Designing a minibinder against an F420-dependent reductase-like protein

The starting design is a helical minibinder of 83 residues, set against a coenzyme F420-dependent N5,N10-methylene tetrahydromethanopterin reductase-like protein.

Target sequence: MVELGISTFGETTPLEKTGETYSHDERIRQLVKEIELADAVGLDVYGIGEHHREDFAVSAPEIVLAAGAVNTKHIKLTSAVSILSSMDPVRLYQQYTTIDALSNGRAEIMAGRGSFTESFPLFGYDLHDYEELFDEKLDMLLEIDKETNLKWDGHFTQSVDNKPVYPRPVQEDFPIWVATGGNVESTIKIAKKGLPIVYAIIGAGAHRFKPLVDAYRKVARNSGHDPKKTKVAAHSWGWIADDHDKAVEEYYHPTKVITDNIAKDRPHWSEMTKAQYLYSLTDEGATIVGDPKRVAEKIIKTIETLDLDRFFLHLPIGSMPHEDVLRAIELYGKEVAPIVRDYFAKKEENQSQD

Starting design: MDELQELFDIARGRNFSEESYEALRDLLLADDFDYDSLTEKEKAMLNYVTTAFTFFDDGDDSFFFFFFFNGDPAAEALREALE

Backbone model:
């Protein structure tokens, strides 16, 4: 059965009606409440990103997830993503196995490079080492997960000579996912390692990822990996309100604010227009906004197109009023998710008769 | 690889089509395809192709383009090749 979840960055961009921002401490406390509601309404996974910018409240997603873990019963808790390139893999592992202990086996790591690079100078890393840092640290993380006693000869990391890393996960198969933006190199590397993969479907529509997903599955199988462990997930930006036109109208502002802030740092990126926003909501675009029925339909199409094992609706992008975020989460768990799950349950019943 | 050069030209021209997506899939799924055996130039070209196919709108490259250039070594190598 496909898993349905939320990812979020905990942004503190200006709200449309007031022009005001939530303080970082307010947004962090709101995130804990959002996790609790997502669990209460029966969503499968909640993910929080790591950022080192003024308009993002969360630089330590593991701490927020740990707070969520103690007040939830069923929801899986993941980074989305941990910026592995600028982290210590021993510390990262310990943080998430501690969440695993607190949650009685619900923690996950989603490792990635990150969309922003402010962490590199903060933690003393050189951007010229961007790919090599990630590759080495991923291998170190996997070695830590493989055996309690770590033996490691690092080039960009410390070397460790047969020293134990504690705690160990409650879960027998501790989930370590790798996120990618959609290039073939990372697709092949992740597949060869037999790791589950997460695609960022935020530019073009989901159908454009099918060549990469098919290549991932082929390479993983040809490398001898179990298809049950080589899972494929994706995330897309989105929003849910009771009324379709309301959802479309109100989500333009936070989408534009974030997109325009990103454009300030990029030489080729112009400011977003409303026409571009509306185009992103079509079947050719990646963004999923609407009432519960329309959101469920586009999620179903996304999952079917790529045969996904998990889908994250990223909500909100930017800042929305906290009460509106809580309503969107409620609609997702109570209205969208049942539609999606019923569709795939019926599909699985038909296939099992073969 | 003649197929890779064709896909690279399609990606540079933003001339995406269902046929081009199928051609990319066929390239990646070919029995004799081995990414590690590619030259560094071929790797950069293929990484550009796959990134372009997942981020660019048909004929318009202004929306969400930043994920293509956010520190990706293939994107940097390709920027150099395009100039």
């Amino acid at each position: 059965m496909v898993e349905l979840g939320i990812s979020t960055f905990g942004e503190t961009t200006p709200l449309e009606k007031t022009g005001e921002t939530y303080s970082h401490d307010e947004r962090i406390r709101q995130l804990v409440k959002e996790i609790e509601l997502a669990d209460a309404v029966g969503l499968d996974v909640y993910g929080i990103g790591e950022h080192h910018r003024e308009d993002f409240a969360v630089s330590a997603p593991e701490i927020v997830l740990a707070a969520g873990a103690v007040n939830t019963k069923h929801i899986k808790l993941t980074s989305a993503v941990s910026i592995l390139s600028s982290m210590d893999p021993v510390r990262l592992y310990q943080q998430y196995t501690t969440i695993d202990a607190l949650s009685n086996g619900r923690a996950e790591i989603m490792a990635g490079r990150g969309s922003f690079t402010e962490s590199f100078p903060l933690f003393g890393y050189d951007l010229h080492d961007y790919e090599e840092l990630f590759d080495e640290k991923l291998d170190m993380l996997l070695e830590i997960d493989k055996e309690t006693n770590l033996k490691w000869d690092g080039h960009f990391t410390q070397s460790v000579d047969n020293k134990p890393v504690y705690p160990r996960p409650v879960q027998e198969d501790f989930p370590i996912w790798v996120a990618t933006g959609g290039n073939v190199e990372s697709t092949i590397k992740i597949a060869k390692k037999g790791l589950p993969i997460v695609y960022a479907i935020i530019g073009a529509g989901a159908h454009r990822f099918k060549p990469l997903v098919d290549a991932y599955r082929k390479v993983a199988r040809n490398s001898g990996h179990d298809p049950k462990k080589t899972k494929v997930a994706a995330h897309s930006w989105g929003w849910i309100a009771d009324d379709h036109d309301k959802a479309v109208e109100e989500y333009y502002h936070p989408t534009k604010v974030i997109t325009d802030n990103i454009a300030k740092d990029r030489p080729h990126w112009s400011e977003m227009t409303k026409a571009q926003y509306l185009y992103s909501l079509t079947d050719e675009g990646a963004t999923i906004v609407g009432d519960p029925k329309r959101v469920a339909e586009k999620i179903i199409k996304t999952i079917e197109t790529l045969d996904l094992d998990r889908f994250f609706l990223h909500l909100p992008i930017g800042s929305m009023p906290h009460e509106d975020v809580l309503r969107a989460i409620e609609l997702y768990g109570k209205e969208v998710a049942p539609i999606v799950r019923d569709y795939f349950a019926k599909k699985e019943e038909n296939q099992s008769q073969d | 690889m003649d197929e890779l050069q064709e896909l690279f030209d399609i990606a540079r021209g933003r001339n995406f089509s269902e046929e081009s997506y199928e051609a990319l899939r066929d390239l990646l799924l070919a029995d004799d395809f081995d990414y590690d055996s590619l030259t560094e130039k071929e790797k950069a070209m293929l990484n550009y192709v796959t990134t372009a196919f997942t981020f660019f709108d048909d004929g318009d490259d202004s929306f969400f383009f930043f994920f293509f250039f956010n520190g990706d070594p293939a994107a940097e190598a390709l920027r150099e090749a395009l100039e």

The binder's second helix lies along target residues R208 to K218. Its third helix and the preceding loop cover the target's V184, and its fourth helix brings phenylalanines against the target's I202, W237 and W269. Throughout, residues numbered above 100 belong to the target and the rest to the binder.

All structures here are computer models, and all binding effects are predicted from them, not measured. Each design is compared with its parent, the best design so far.

What happens to predicted affinity with F53A+D57Y?

Prediction: It holds steady, and the parent stays. F53, in helix 3, only grazes target A204 and R208, so alanine has little contact to lose. In the next loop, Y57 gives up the aspartate's contact with Y279 and just reaches E284. A new salt bridge from binder E18 to R208 may offset packing lost elsewhere.

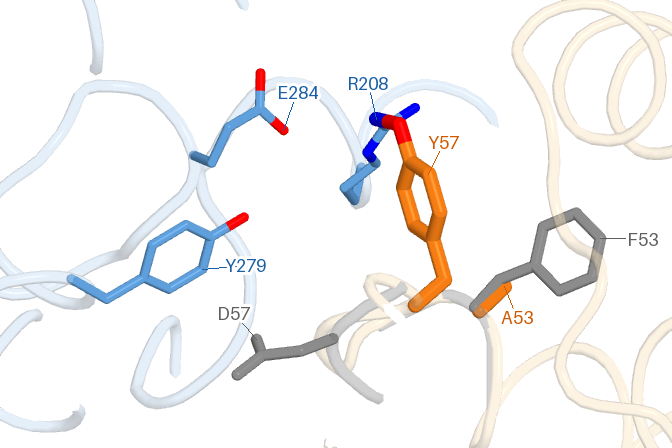
D57Y and F53A near target R208, Y279 and E284, with old side chains gray, new ones orange and target residues blue. In every panel, a dashed line is a polar contact in that particular model; some don't hold up in repeat predictions, and the text doesn't count them.

How should F55V rank against the parent in predicted binding?

Prediction: Level with the parent, so it is not kept. The helix 3 phenylalanine rests on target G181, while the smaller valine only brushes G203 and A204. The ring's contact appears dispensable in this parent.

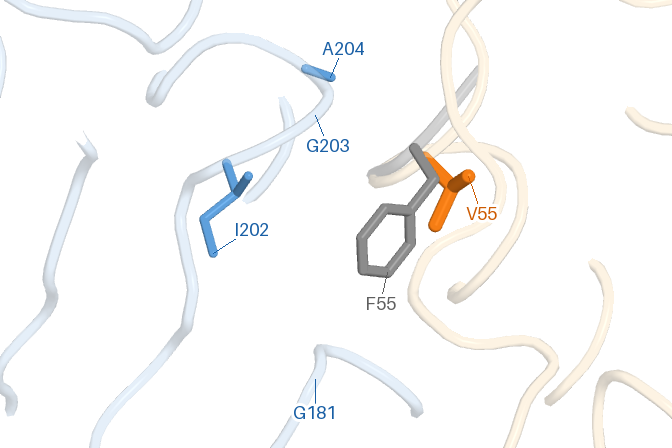
F55V with target G181, I202, G203 and A204.

Is E18F+L28F expected to help or harm binding?

Prediction: It harms, and both changes are dropped. In helix 2, position 18 has no stable target partner before or after. F28 keeps the leucine's contacts with P211 and A215 and adds V184, L212 and a backbone hydrogen bond to K218, though binder L29 loses D214. The added contacts do not explain the decline, and neither change can be blamed alone.

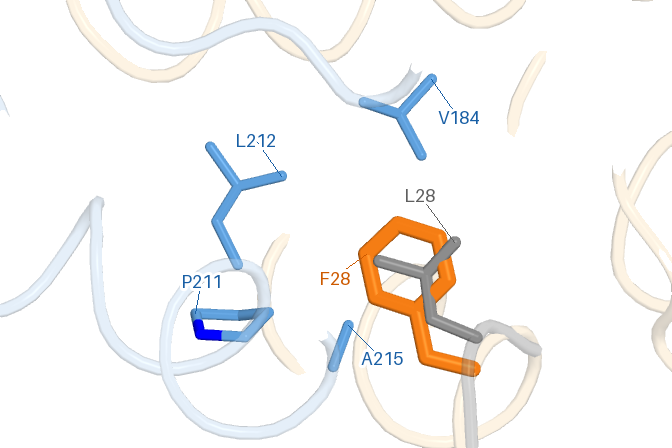
L28F among target V184, P211, L212 and A215.

How does predicted affinity respond to D36H+F63I?

Prediction: It falls, so the parent stands. Loop residue D36 forms a salt bridge with target K192, which the mostly neutral histidine hardly reaches. In helix 4, I63 keeps M272 but trades Q276 for T259 and W269. The lost charge pair is a plausible cause, although removing the aromatic ring may also matter.

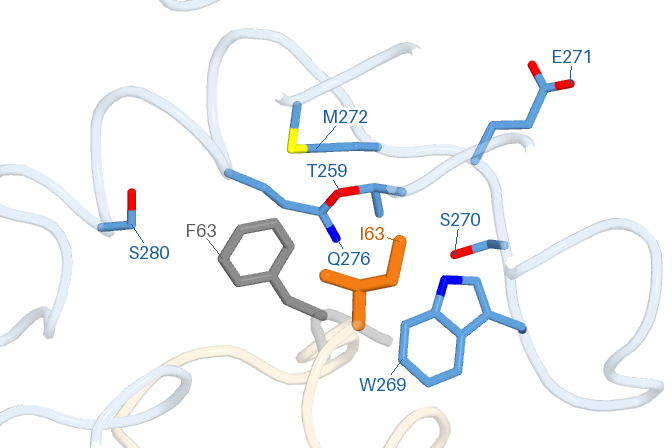
F63I with target residues including T259, W269, M272 and Q276.

Where does F69E rank relative to the parent in modelled binding?

Prediction: Above it, and this design becomes the parent. F69, in the loop after helix 4, has no lasting target contact, whereas glutamate forms a salt bridge with R266. Turning an unpartnered hydrophobic group into a complementary charge probably accounts for the gain, which comes even as binder F63 loses M272.

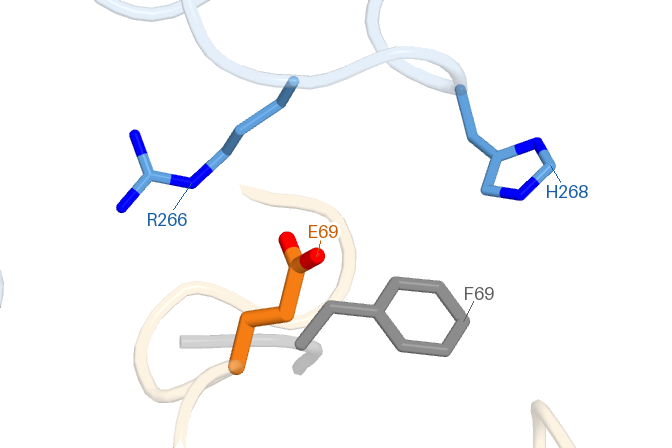
F69E beside target R266 and H268.

Does L29H+L46I help or harm predicted binding?

Prediction: It harms, and is set aside. At the end of helix 2, H29 keeps the backbone hydrogen bond to target K218 and adds a hydrogen bond to the backbone of A215, but loses the leucine's packing against K218. Position 46, in helix 3, meets V184 either way. Nonpolar contact with the lysine's long side chain may be worth more than the new polar contacts, or the β-branched isoleucine may suit its helix less well.

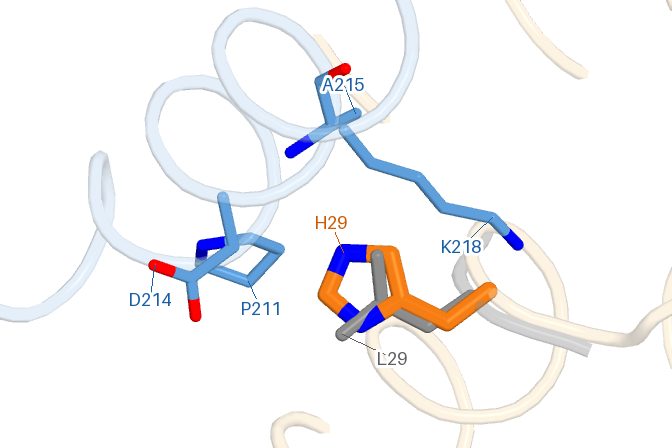
L29H with target P211, D214, A215 and K218.

What does F16M+F65L do to predicted affinity?

Prediction: It stays about the same, and neither change is kept. In a binder loop, M16 skims target R208, where phenylalanine had no regular partner. In helix 4, L65 loses the ring's contact with H268, but binder S62 gains a hydrogen bond to that residue's backbone, perhaps compensating.

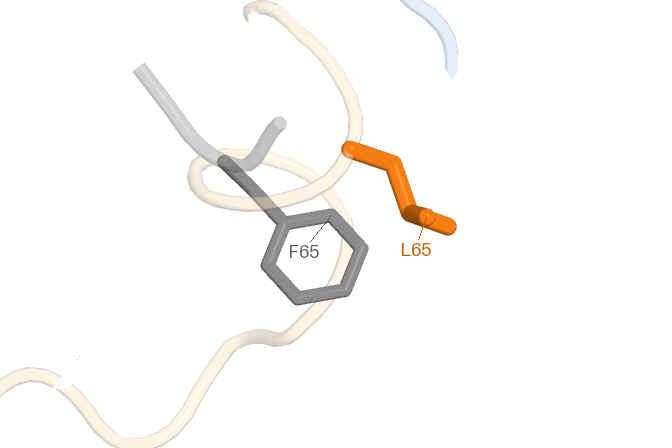
F65L, with the old binder laid onto the new pose and no target residue close enough to draw.

How should F53L be ranked against the parent for computed binding?

Prediction: Below the parent, so F53 remains. The phenylalanine's backbone hydrogen-bonds to target R208, while leucine leaves only a glancing contact, and binder F63 regains M272. The ring may help position this part of helix 3, though that is uncertain, since alanine was tolerated alongside D57Y in an earlier parent that lacked the bond.

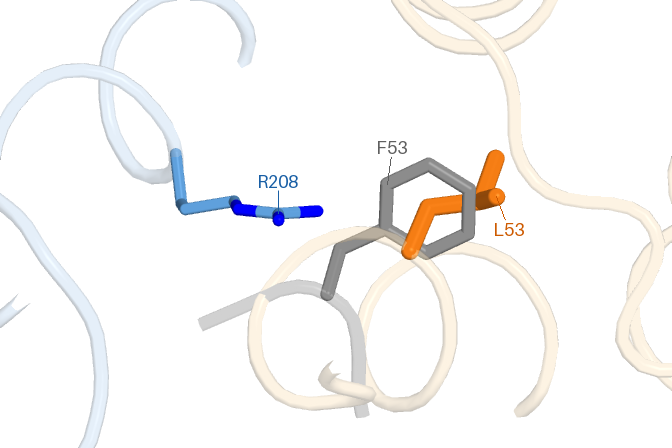
F53L next to target R208.

Is Y35F+D58N a help or a harm to modelled binding?

Prediction: A help, and both changes pass into the new parent. Without the hydroxyl, loop residue F35 keeps target E185 and I188 and also reaches V184. Binder L28 joins it there, while N47 gains contact with N183 and a hydrogen bond to E185. Loop position 58 loses its charge and moves from a faint contact with Y279 to a faint one with R208. A snugger fit around V184 is a reasonable explanation, but the changes are not tested separately.

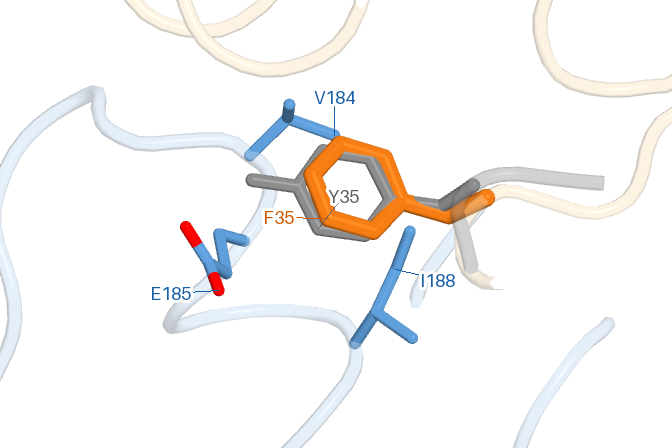
Y35F against target V184, E185 and I188.

Which way does predicted affinity move with L29M+T54A?

Prediction: It rises, and the pair is carried forward. Flexible, nonpolar M29 preserves the leucine's contacts with target D214 and K218. In helix 3, A54 still meets F209 but gives up G182 and a backbone hydrogen bond with A204. The binder shifts, bringing Y21 against P211, T51 against G182 and N47 into a hydrogen bond with the backbone of V184, while F53 loses its bond to R208. The smaller alanine may allow better seating, although methionine could share the credit.

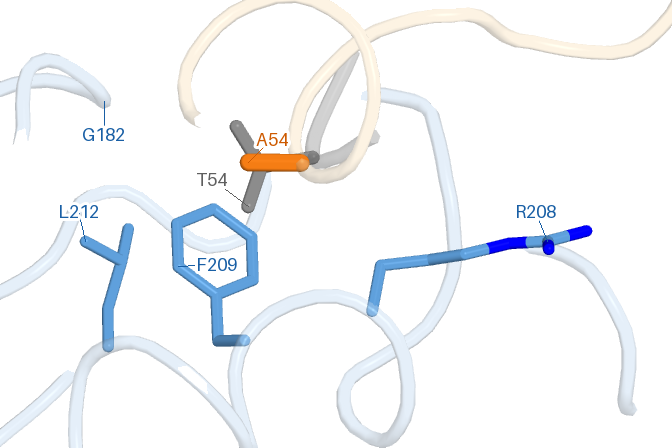
T54A with target G182, R208, F209 and L212.

Where should D57P stand against the parent in predicted binding?

Prediction: Far below it, and the change is discarded. Proline retains this loop position's contacts with target G203 and A204 and adds Y279. Farther away, however, binder L28 leaves V184, and N47 and T50 lose hydrogen bonds to the backbones of V184 and G182, respectively. Proline restricts the backbone, which may draw helix 3 out of its favored position.

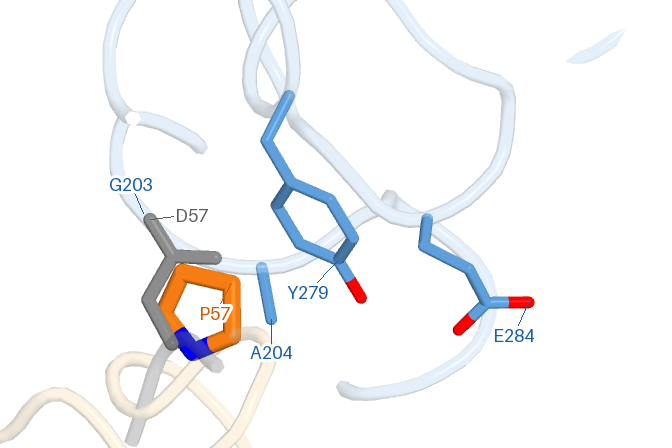
D57P near target G203, A204, Y279 and E284.

Should F53L+F65I be expected to help or harm binding?

Prediction: It harms greatly, so the parent is retained. L53 makes only marginal contacts, as F53 does here, and I65 moves from target H268 to W269. The binder shifts, and N47, T50 and T51 lose hydrogen bonds to the target backbone at V184 and G182. F53L is the likelier culprit, having been unfavorable alone, but F65I may add to the damage.

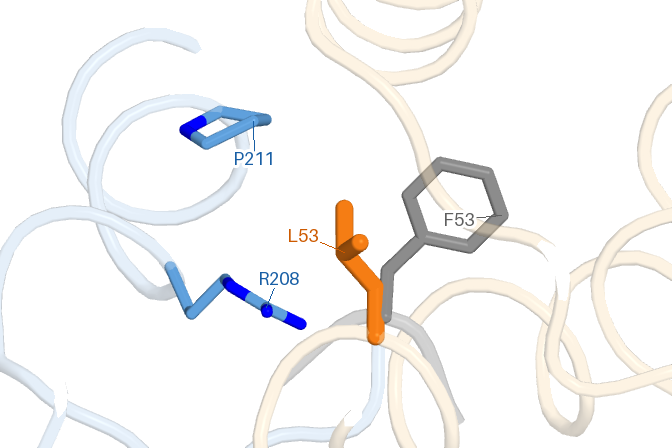
F53L with target R208 and P211.

What change in predicted affinity follows from Y21N+N70E?

Prediction: Essentially none, and the parent stays. In helix 2, N21 still meets target P211 but exchanges the tyrosine's hydrogen bond to R208 for one to the backbone of H207. Binder F16 settles against R208, possibly filling in for the ring. Loop residue E70 loses the asparagine's contacts with S115 and Y130, suggesting that these are not essential.

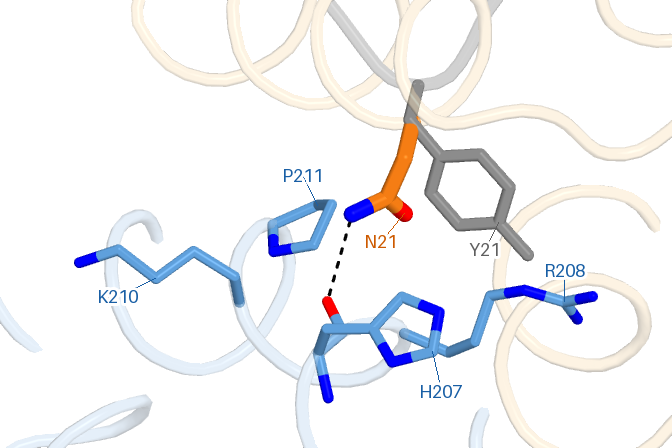
Y21N among target H207, R208, K210 and P211.

How does R25H rank beside the parent in computed binding?

Prediction: Level with it, and R25 is retained. This helix 2 arginine forms a salt bridge with target D214. Histidine offers a hydrogen bond instead and also leans on P211, while binder D72 gains a hydrogen bond to N183. A polar partner seems sufficient for D214, even without a full positive charge.

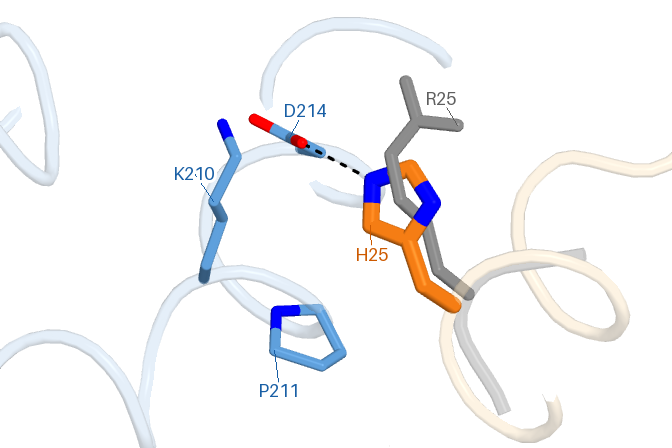
R25H with target K210, P211 and D214.

Does R25H+F56V help or harm in the binding prediction?

Prediction: Neither, really, so it is not adopted. H25 again replaces the salt bridge to target D214 with a hydrogen bond. Loop residue F56 only grazes A204, and with valine there the backbone bonds to R208. Binder D57 gains Y279 while Y21 loses P211, and these exchanges appear to balance.

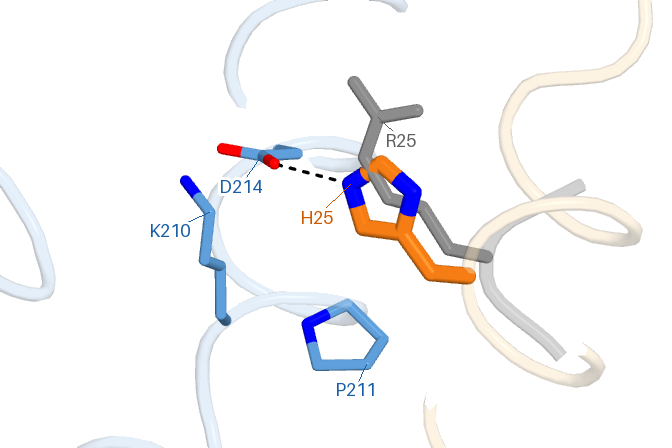
R25H in the paired design, beside target K210, P211 and D214.

How is predicted affinity affected by Y21N+F65I?

Prediction: It holds steady, leaving the parent in place. N21 again hydrogen-bonds to the backbone of target H207 instead of to R208, and binder F16 again moves against R208. I65 keeps the phenylalanine's contact with H268. That F65I is tolerated here strengthens the suspicion that F53L drove the large loss when they were paired.

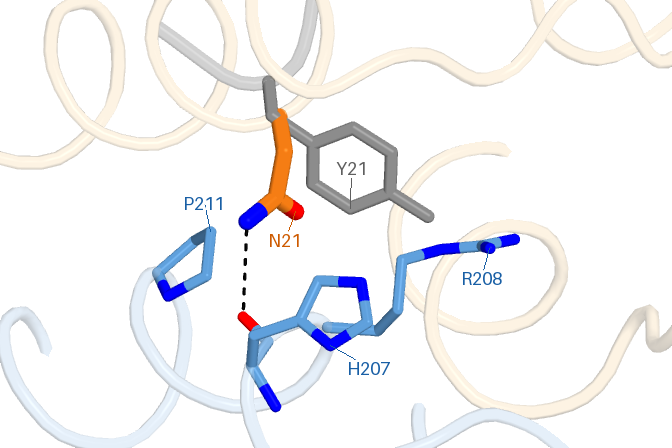
Y21N near target H207, R208 and P211.

The best design overall carries L29M+Y35F+T54A+D58N+F69E. Its predicted binding is far better than that of the starting design, and its interface is modelled with confidence.

Final design: MDELQELFDIARGRNFSEESYEALRDLLMADDFDFDSLTEKEKAMLNYVTTAFAFFDNGDDSFFFFFFENGDPAAEALREALE

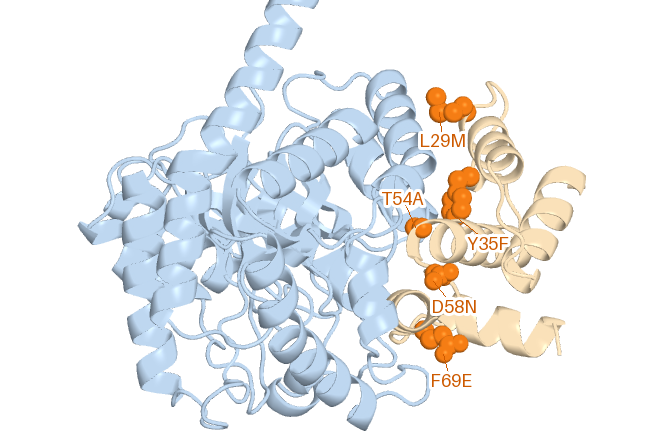
The whole final complex, with the target pale blue, the binder pale orange and side chains that differ from the start as orange spheres.

The predictions favor a binder that covers target V184, I188 and P211 with nonpolar side chains, here L24, L28, F35 and L46, while polar N47, T50 and T51 hydrogen-bond to the target backbone from G182 to E185. Both of the largest predicted losses disrupt those bonds. The preferred design also pairs a small alanine at 54, against F209, with methionine at 29, along K218, and has a neutral asparagine at 58. Aromatic F63, F66 and F67 cover the surface around target I202 and W269.

Acidic residues appear favored at 36, opposite K192, and at 69, although the salt bridge from E69 to R266 is not among the final model's steady contacts. Positions 21, 25, 56, 65 and 70 tolerate substitution in at least some combinations, without predicted gain. The predictions argue against proline at 57 and leucine at 53 and, only as pairs, against E18F+L28F, D36H+F63I and L29H+L46I. Above all, they favor keeping helix 3 seated against the target backbone over adding contacts elsewhere.